User: The target is a phosphoserine phosphatase from Actinomycetota.

Target sequence: MLVEGADLDKLQASVMDVAAQEEIDVAIQPHDLSRRSSRLVVLDVDSTLIRNEVIDLLGAEAGHRDAVAYLTERAMLGEIDYVDALKERVALLKGAKEDIIERAISKMILTAGGRTFIRTLKRLGYKVAIISGGFAPFTDHLARELDLDHAYSNTLQVVDGVLTGEVEGEIIDADRKATLLEDIALREGIPLEQTVAIGDGANDLPMLKKAGLGIAFNAKPALREAADTALNVPYLDAILFMLGVSREEVEAADALDTNFQ

Starting nanobody, numbered sequentially: QVQLQESGGGLVQAGGSLRLSCAVSGSFRSILIMDWYRQAPGKQRELVASLLSTGNALYADSVKGRFTITRDNAKNTVYLQMNSLKPEDTAVYYCHALLRPRDSDDRGQDYWGQGTQVTVSS

All structures and binding outcomes here are computed predictions, not experimental measurements. What does L58I do?

Expert: It is expected to hurt badly. The binder's Leu58, in CDR2, rests against the target's Ile80, Asp84 and Glu88, but with isoleucine no reliable binding pose emerges. Branching closer to the backbone may spoil the fit. The starting sequence remains the working design.

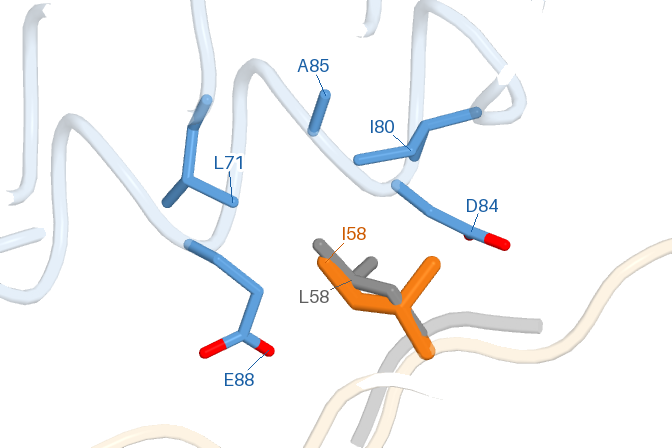
L58I near the target's Ile80, Asp84 and Glu88, with the old side chain gray, the new one orange and target residues blue. Here and below, any dashes link polar atoms that lie close in one sampled model; the description keeps to bonds found in a majority of the models.

User: What about L52R?

Expert: Predicted binding is greatly reduced, so Leu52 stays. This CDR2 residue lies against the target's Leu71 and Glu88, and the arginine design cannot be placed with confidence. Arginine could in principle pair with glutamate, but its long, charged side chain probably suits this partly hydrophobic spot poorly.

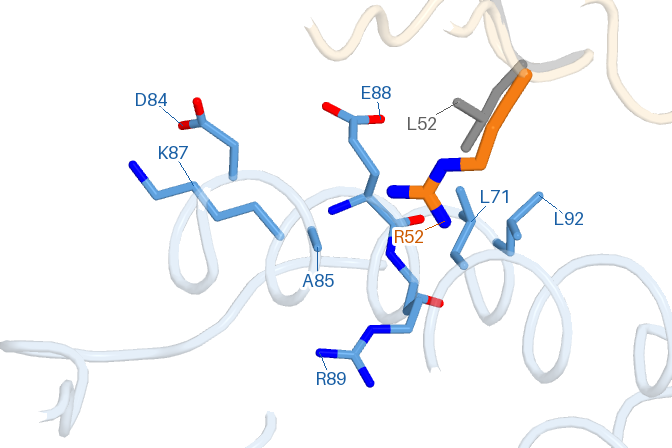
L52R, laid onto the earlier design's pose, near the target's Leu71, Glu88 and Leu92.

User: How does R100K fare?

Expert: It is predicted to be beneficial and joins the working design. Arg100, in CDR3, only grazes the target's Gly63 and Asp66, and lysine keeps the positive charge without making any lasting contact. The contacts do not explain the gain.

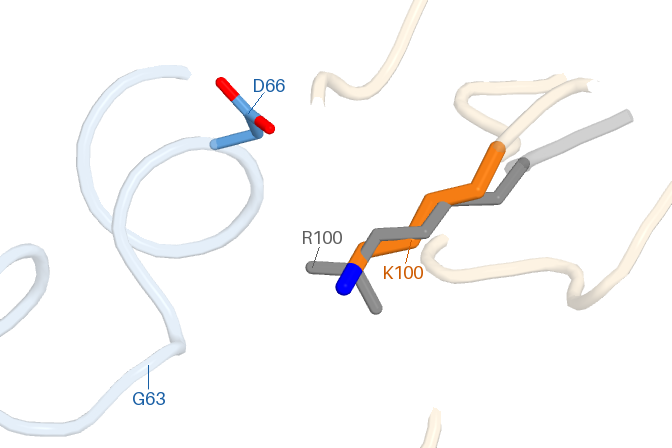
R100K beside the target's Gly63 and Asp66.

User: And A57T?

Expert: This design is expected to be a weaker binder and is set aside. Neither alanine nor threonine at this CDR2 position touches the target consistently, so any effect is presumably indirect.

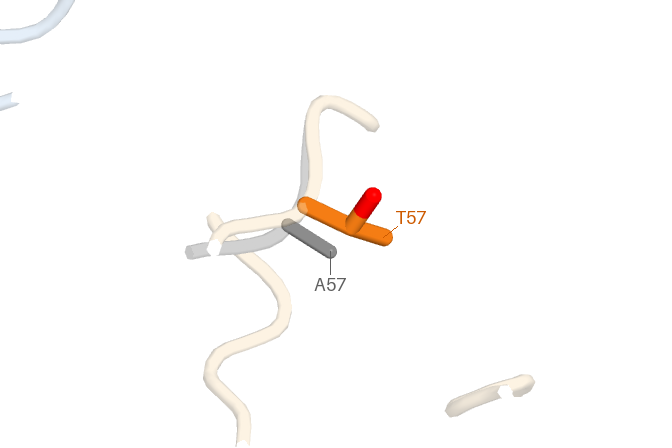
A57T, with no target residue close enough to draw.

User: What happens with G108A?

Expert: Predicted binding is essentially unchanged, and glycine stays. Gly108, in CDR3, hydrogen-bonds through its backbone to the target's Asp66. Alanine preserves that bond and adds side-chain contact with the same residue. Elsewhere, the binder's Asp61 comes near the target's like-charged Asp81.

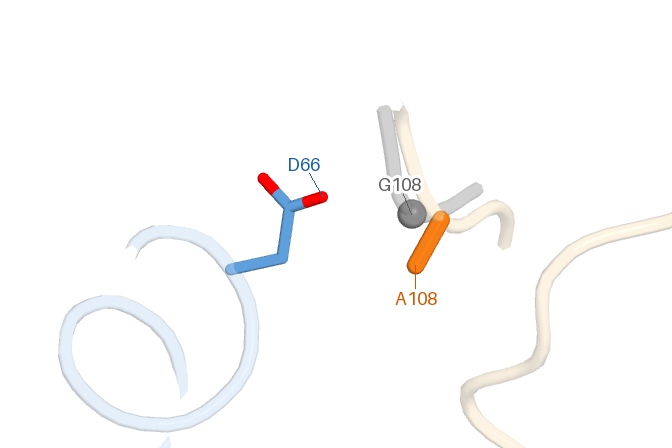
G108A beside the target's Asp66.

User: What does D110H do?

Expert: It is expected to help, and the working design now carries it alongside R100K. Asp110, in CDR3, hardly reaches the target's Tyr70, whereas histidine settles against it. A mostly neutral ring is plausibly a better partner for tyrosine than a small carboxylate.

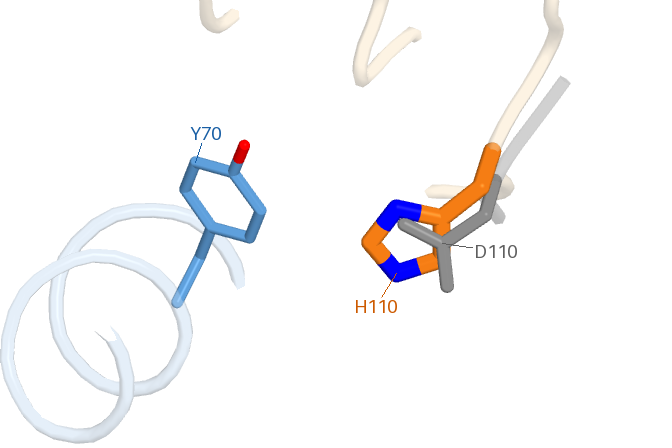
D110H beside the target's Tyr70.

User: What about G108A with His110 in place?

Expert: The change is again predicted to be neutral and is not kept. The backbone bond to the target's Asp66 survives and the methyl group touches that residue, to no evident advantage.

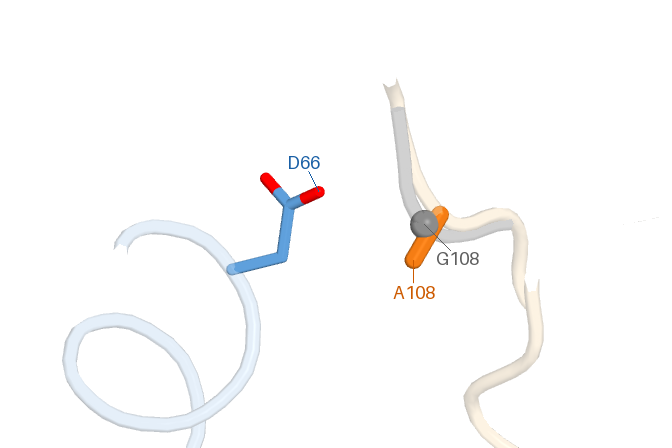
G108A in the His110 design, beside the target's Asp66.

User: And G108P?

Expert: Proline is predicted to be strongly deleterious, so Gly108 remains. The model no longer finds a dependable pose. Proline restricts the backbone and has no amide hydrogen, either of which could disrupt the bond that glycine and alanine both make to the target's Asp66.

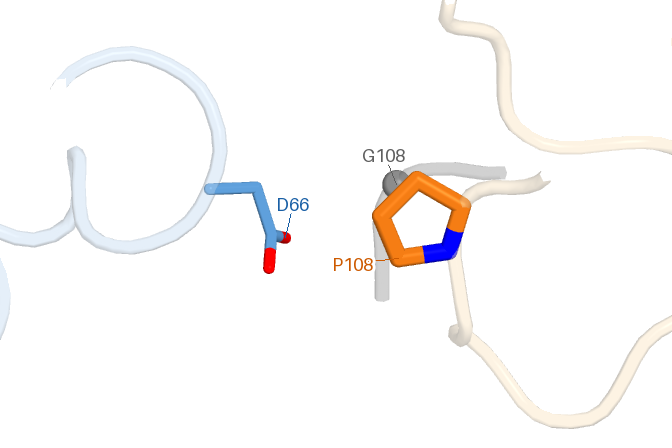
G108P near the target's Asp66.

User: How does L98V fare?

Expert: This design is expected to be a much weaker binder and is dropped. Leu98, in CDR3, sits against the target's Asp66 and Tyr70, while valine leaves the pose uncertain. Valine is also hydrophobic, but it may be too short to fill that space.

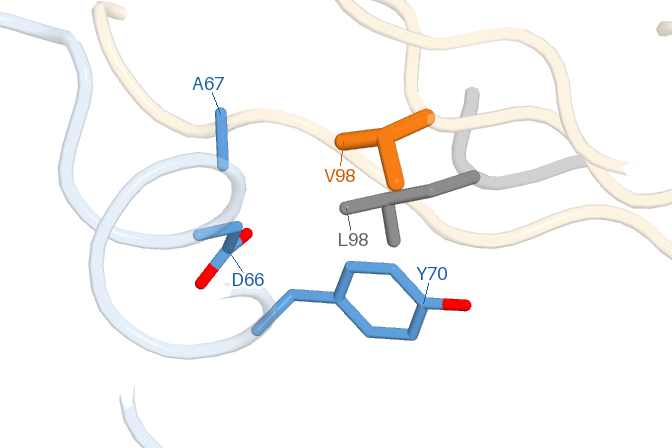
L98V near the target's Asp66, Ala67 and Tyr70.

User: What happens with N56G?

Expert: Predicted binding is improved, and Gly56 joins Lys100 and His110 in the working design. Asn56, in CDR2, touches and hydrogen-bonds to the target's Glu88, which glycine merely brushes. However, the binder's Leu52 now reaches the target's Leu92, and its Leu58 reaches Ala85. Glycine may let the loop settle closer, with better hydrophobic packing outweighing the lost bond.

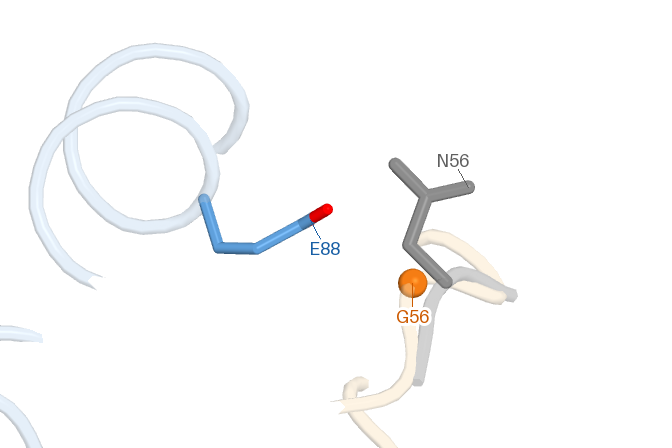
N56G beside the target's Glu88.

User: What about G108Y?

Expert: It is expected to hurt severely and is not adopted. Tyrosine touches the target's Asp66 but gives up glycine's backbone bond. The binder's Leu32 gains contact with Ala67, while its Leu52, Leu58 and Leu98 lose the target's Glu88, Ala85 and Tyr70, respectively. The bulky ring seems to shift the whole nanobody.

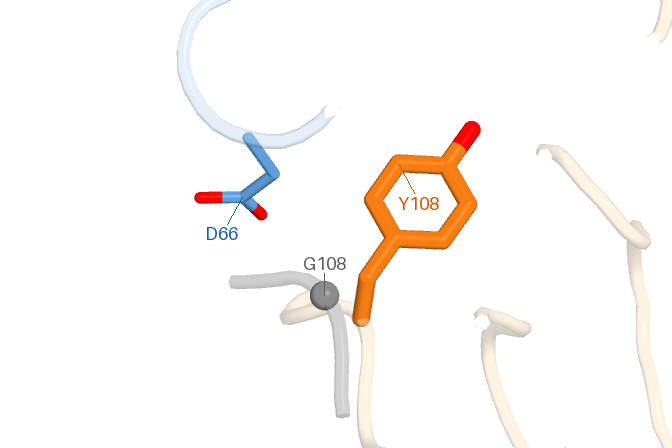
G108Y beside the target's Asp66.

User: And L32E?

Expert: Predicted binding stays about the same, so leucine is retained. Leu32, in CDR1, only skims the target's Asp66 and Ala67. Glutamate rests against Ala67, as the binder's Leu98 now does too, and its Lys100 hydrogen-bonds to the backbone of the target's Gly63. More contacts evidently need not mean a better design.

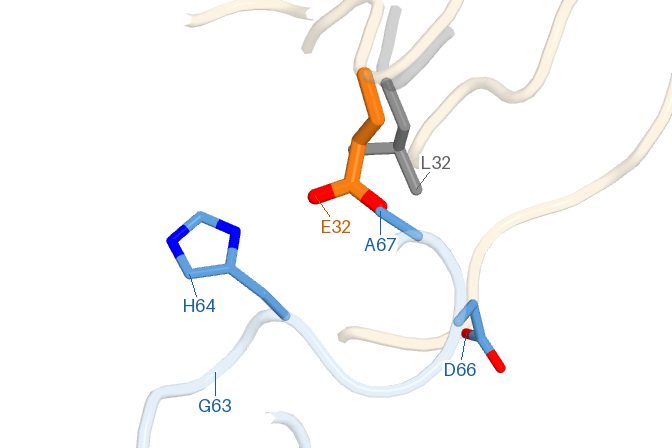
L32E near the target's Gly63, Asp66 and Ala67.

User: What does G108A do with Gly56 present?

Expert: Once more it is predicted to be neutral, and glycine stays. Alanine keeps the backbone bond and touches the target's Asp66, suggesting room for a methyl group but little to gain from it.

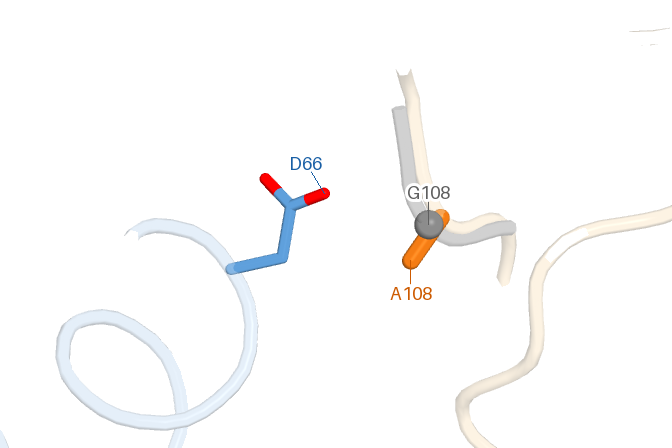
G108A in the Gly56 design, beside the target's Asp66.

User: How does L58F fare?

Expert: Predicted binding is sharply reduced, so Leu58 is kept. Phenylalanine holds leucine's contacts with the target's Ile80, Asp84 and Ala85 but loses Glu88, which hydrogen-bonds to the binder's Thr54 instead. The binder's Leu47 and Leu52 also part from Arg74 and Leu92, and its Lys64 loses a salt bridge to Asp84. Together with the isoleucine result, this suggests that leucine's shape matters more than hydrophobicity alone.

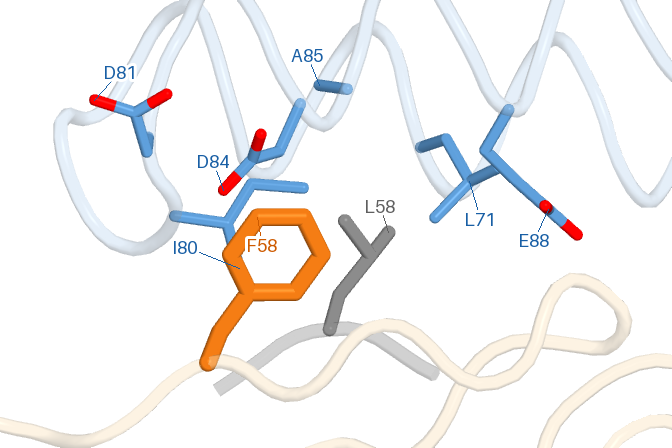
L58F among the target's Ile80, Asp84, Ala85 and Glu88.

User: What about S104D?

Expert: It is expected to make little difference and is left out. Neither residue at this CDR3 position has a stable target contact, so the added charge probably has little to act on.

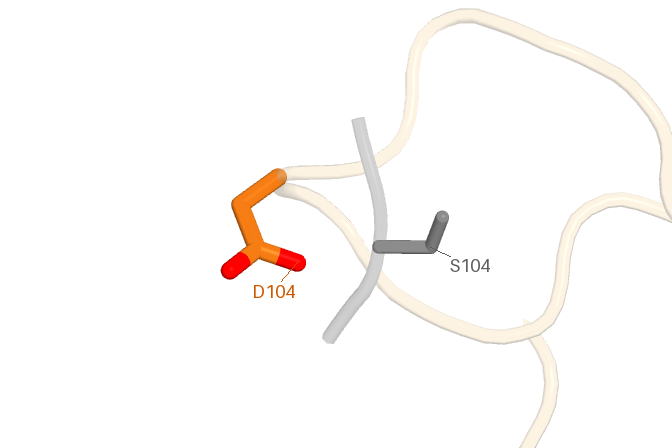
S104D, with no target residue near enough to show.

User: And D105S?

Expert: Predicted binding is effectively unchanged, and Asp105 stays. Neither aspartate nor serine at this CDR3 position engages the target steadily. The binder's Arg107 regains a salt bridge to the target's Asp66, also present in the starting design, without a clear benefit.

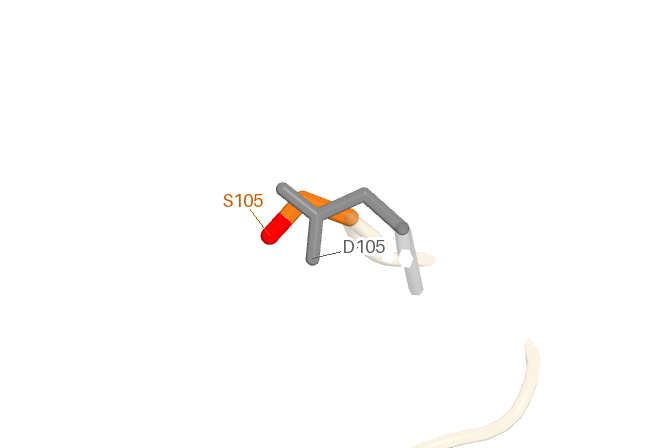
D105S, with no target residue within drawing range.

User: Which design is best overall?

Expert: The working design with N56G+R100K+D110H is expected to be a much stronger binder than the start, and its interface is predicted with confidence.

Its sequence is: QVQLQESGGGLVQAGGSLRLSCAVSGSFRSILIMDWYRQAPGKQRELVASLLSTGGALYADSVKGRFTITRDNAKNTVYLQMNSLKPEDTAVYYCHALLKPRDSDDRGQHYWGQGTQVTVSS

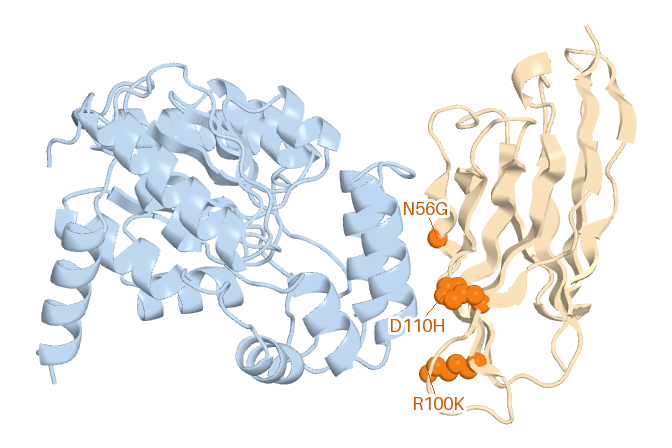
The whole final complex, with the target pale blue, the binder pale orange and the changed positions N56G, R100K and D110H as orange spheres.

User: What does this target want from a binder?

Expert: The predictions favor close coverage of two patches. One centers on the target's helical Tyr70, which the binder surrounds with Ile33, His96, Leu98 and His110 and hydrogen-bonds through Asp35 and Tyr37. Here they favor leucine over valine at 98, histidine over aspartate at 110, and glycine or alanine at 108, preserving the backbone bond to the target's Asp66.

The other patch spans the target's Ile80, Asp84, Ala85, Glu88 and Leu92. It is covered by the binder's Leu52, Thr54 and Leu58, with Lys64 supplying a positive charge for Asp84 and Leu47 resting on nearby Arg74 and Glu79. Leucine is preferred at 52 and 58, and glycine at 56. Away from the steady contacts, lysine is favored at 100, while the changes tried at 32, 104 and 105 matter little.

The predictions argue against arginine at 52, threonine at 57, isoleucine or phenylalanine at 58, and proline or a bulky ring at 108. Overall, they favor side chains that fit snugly without disturbing neighboring contacts.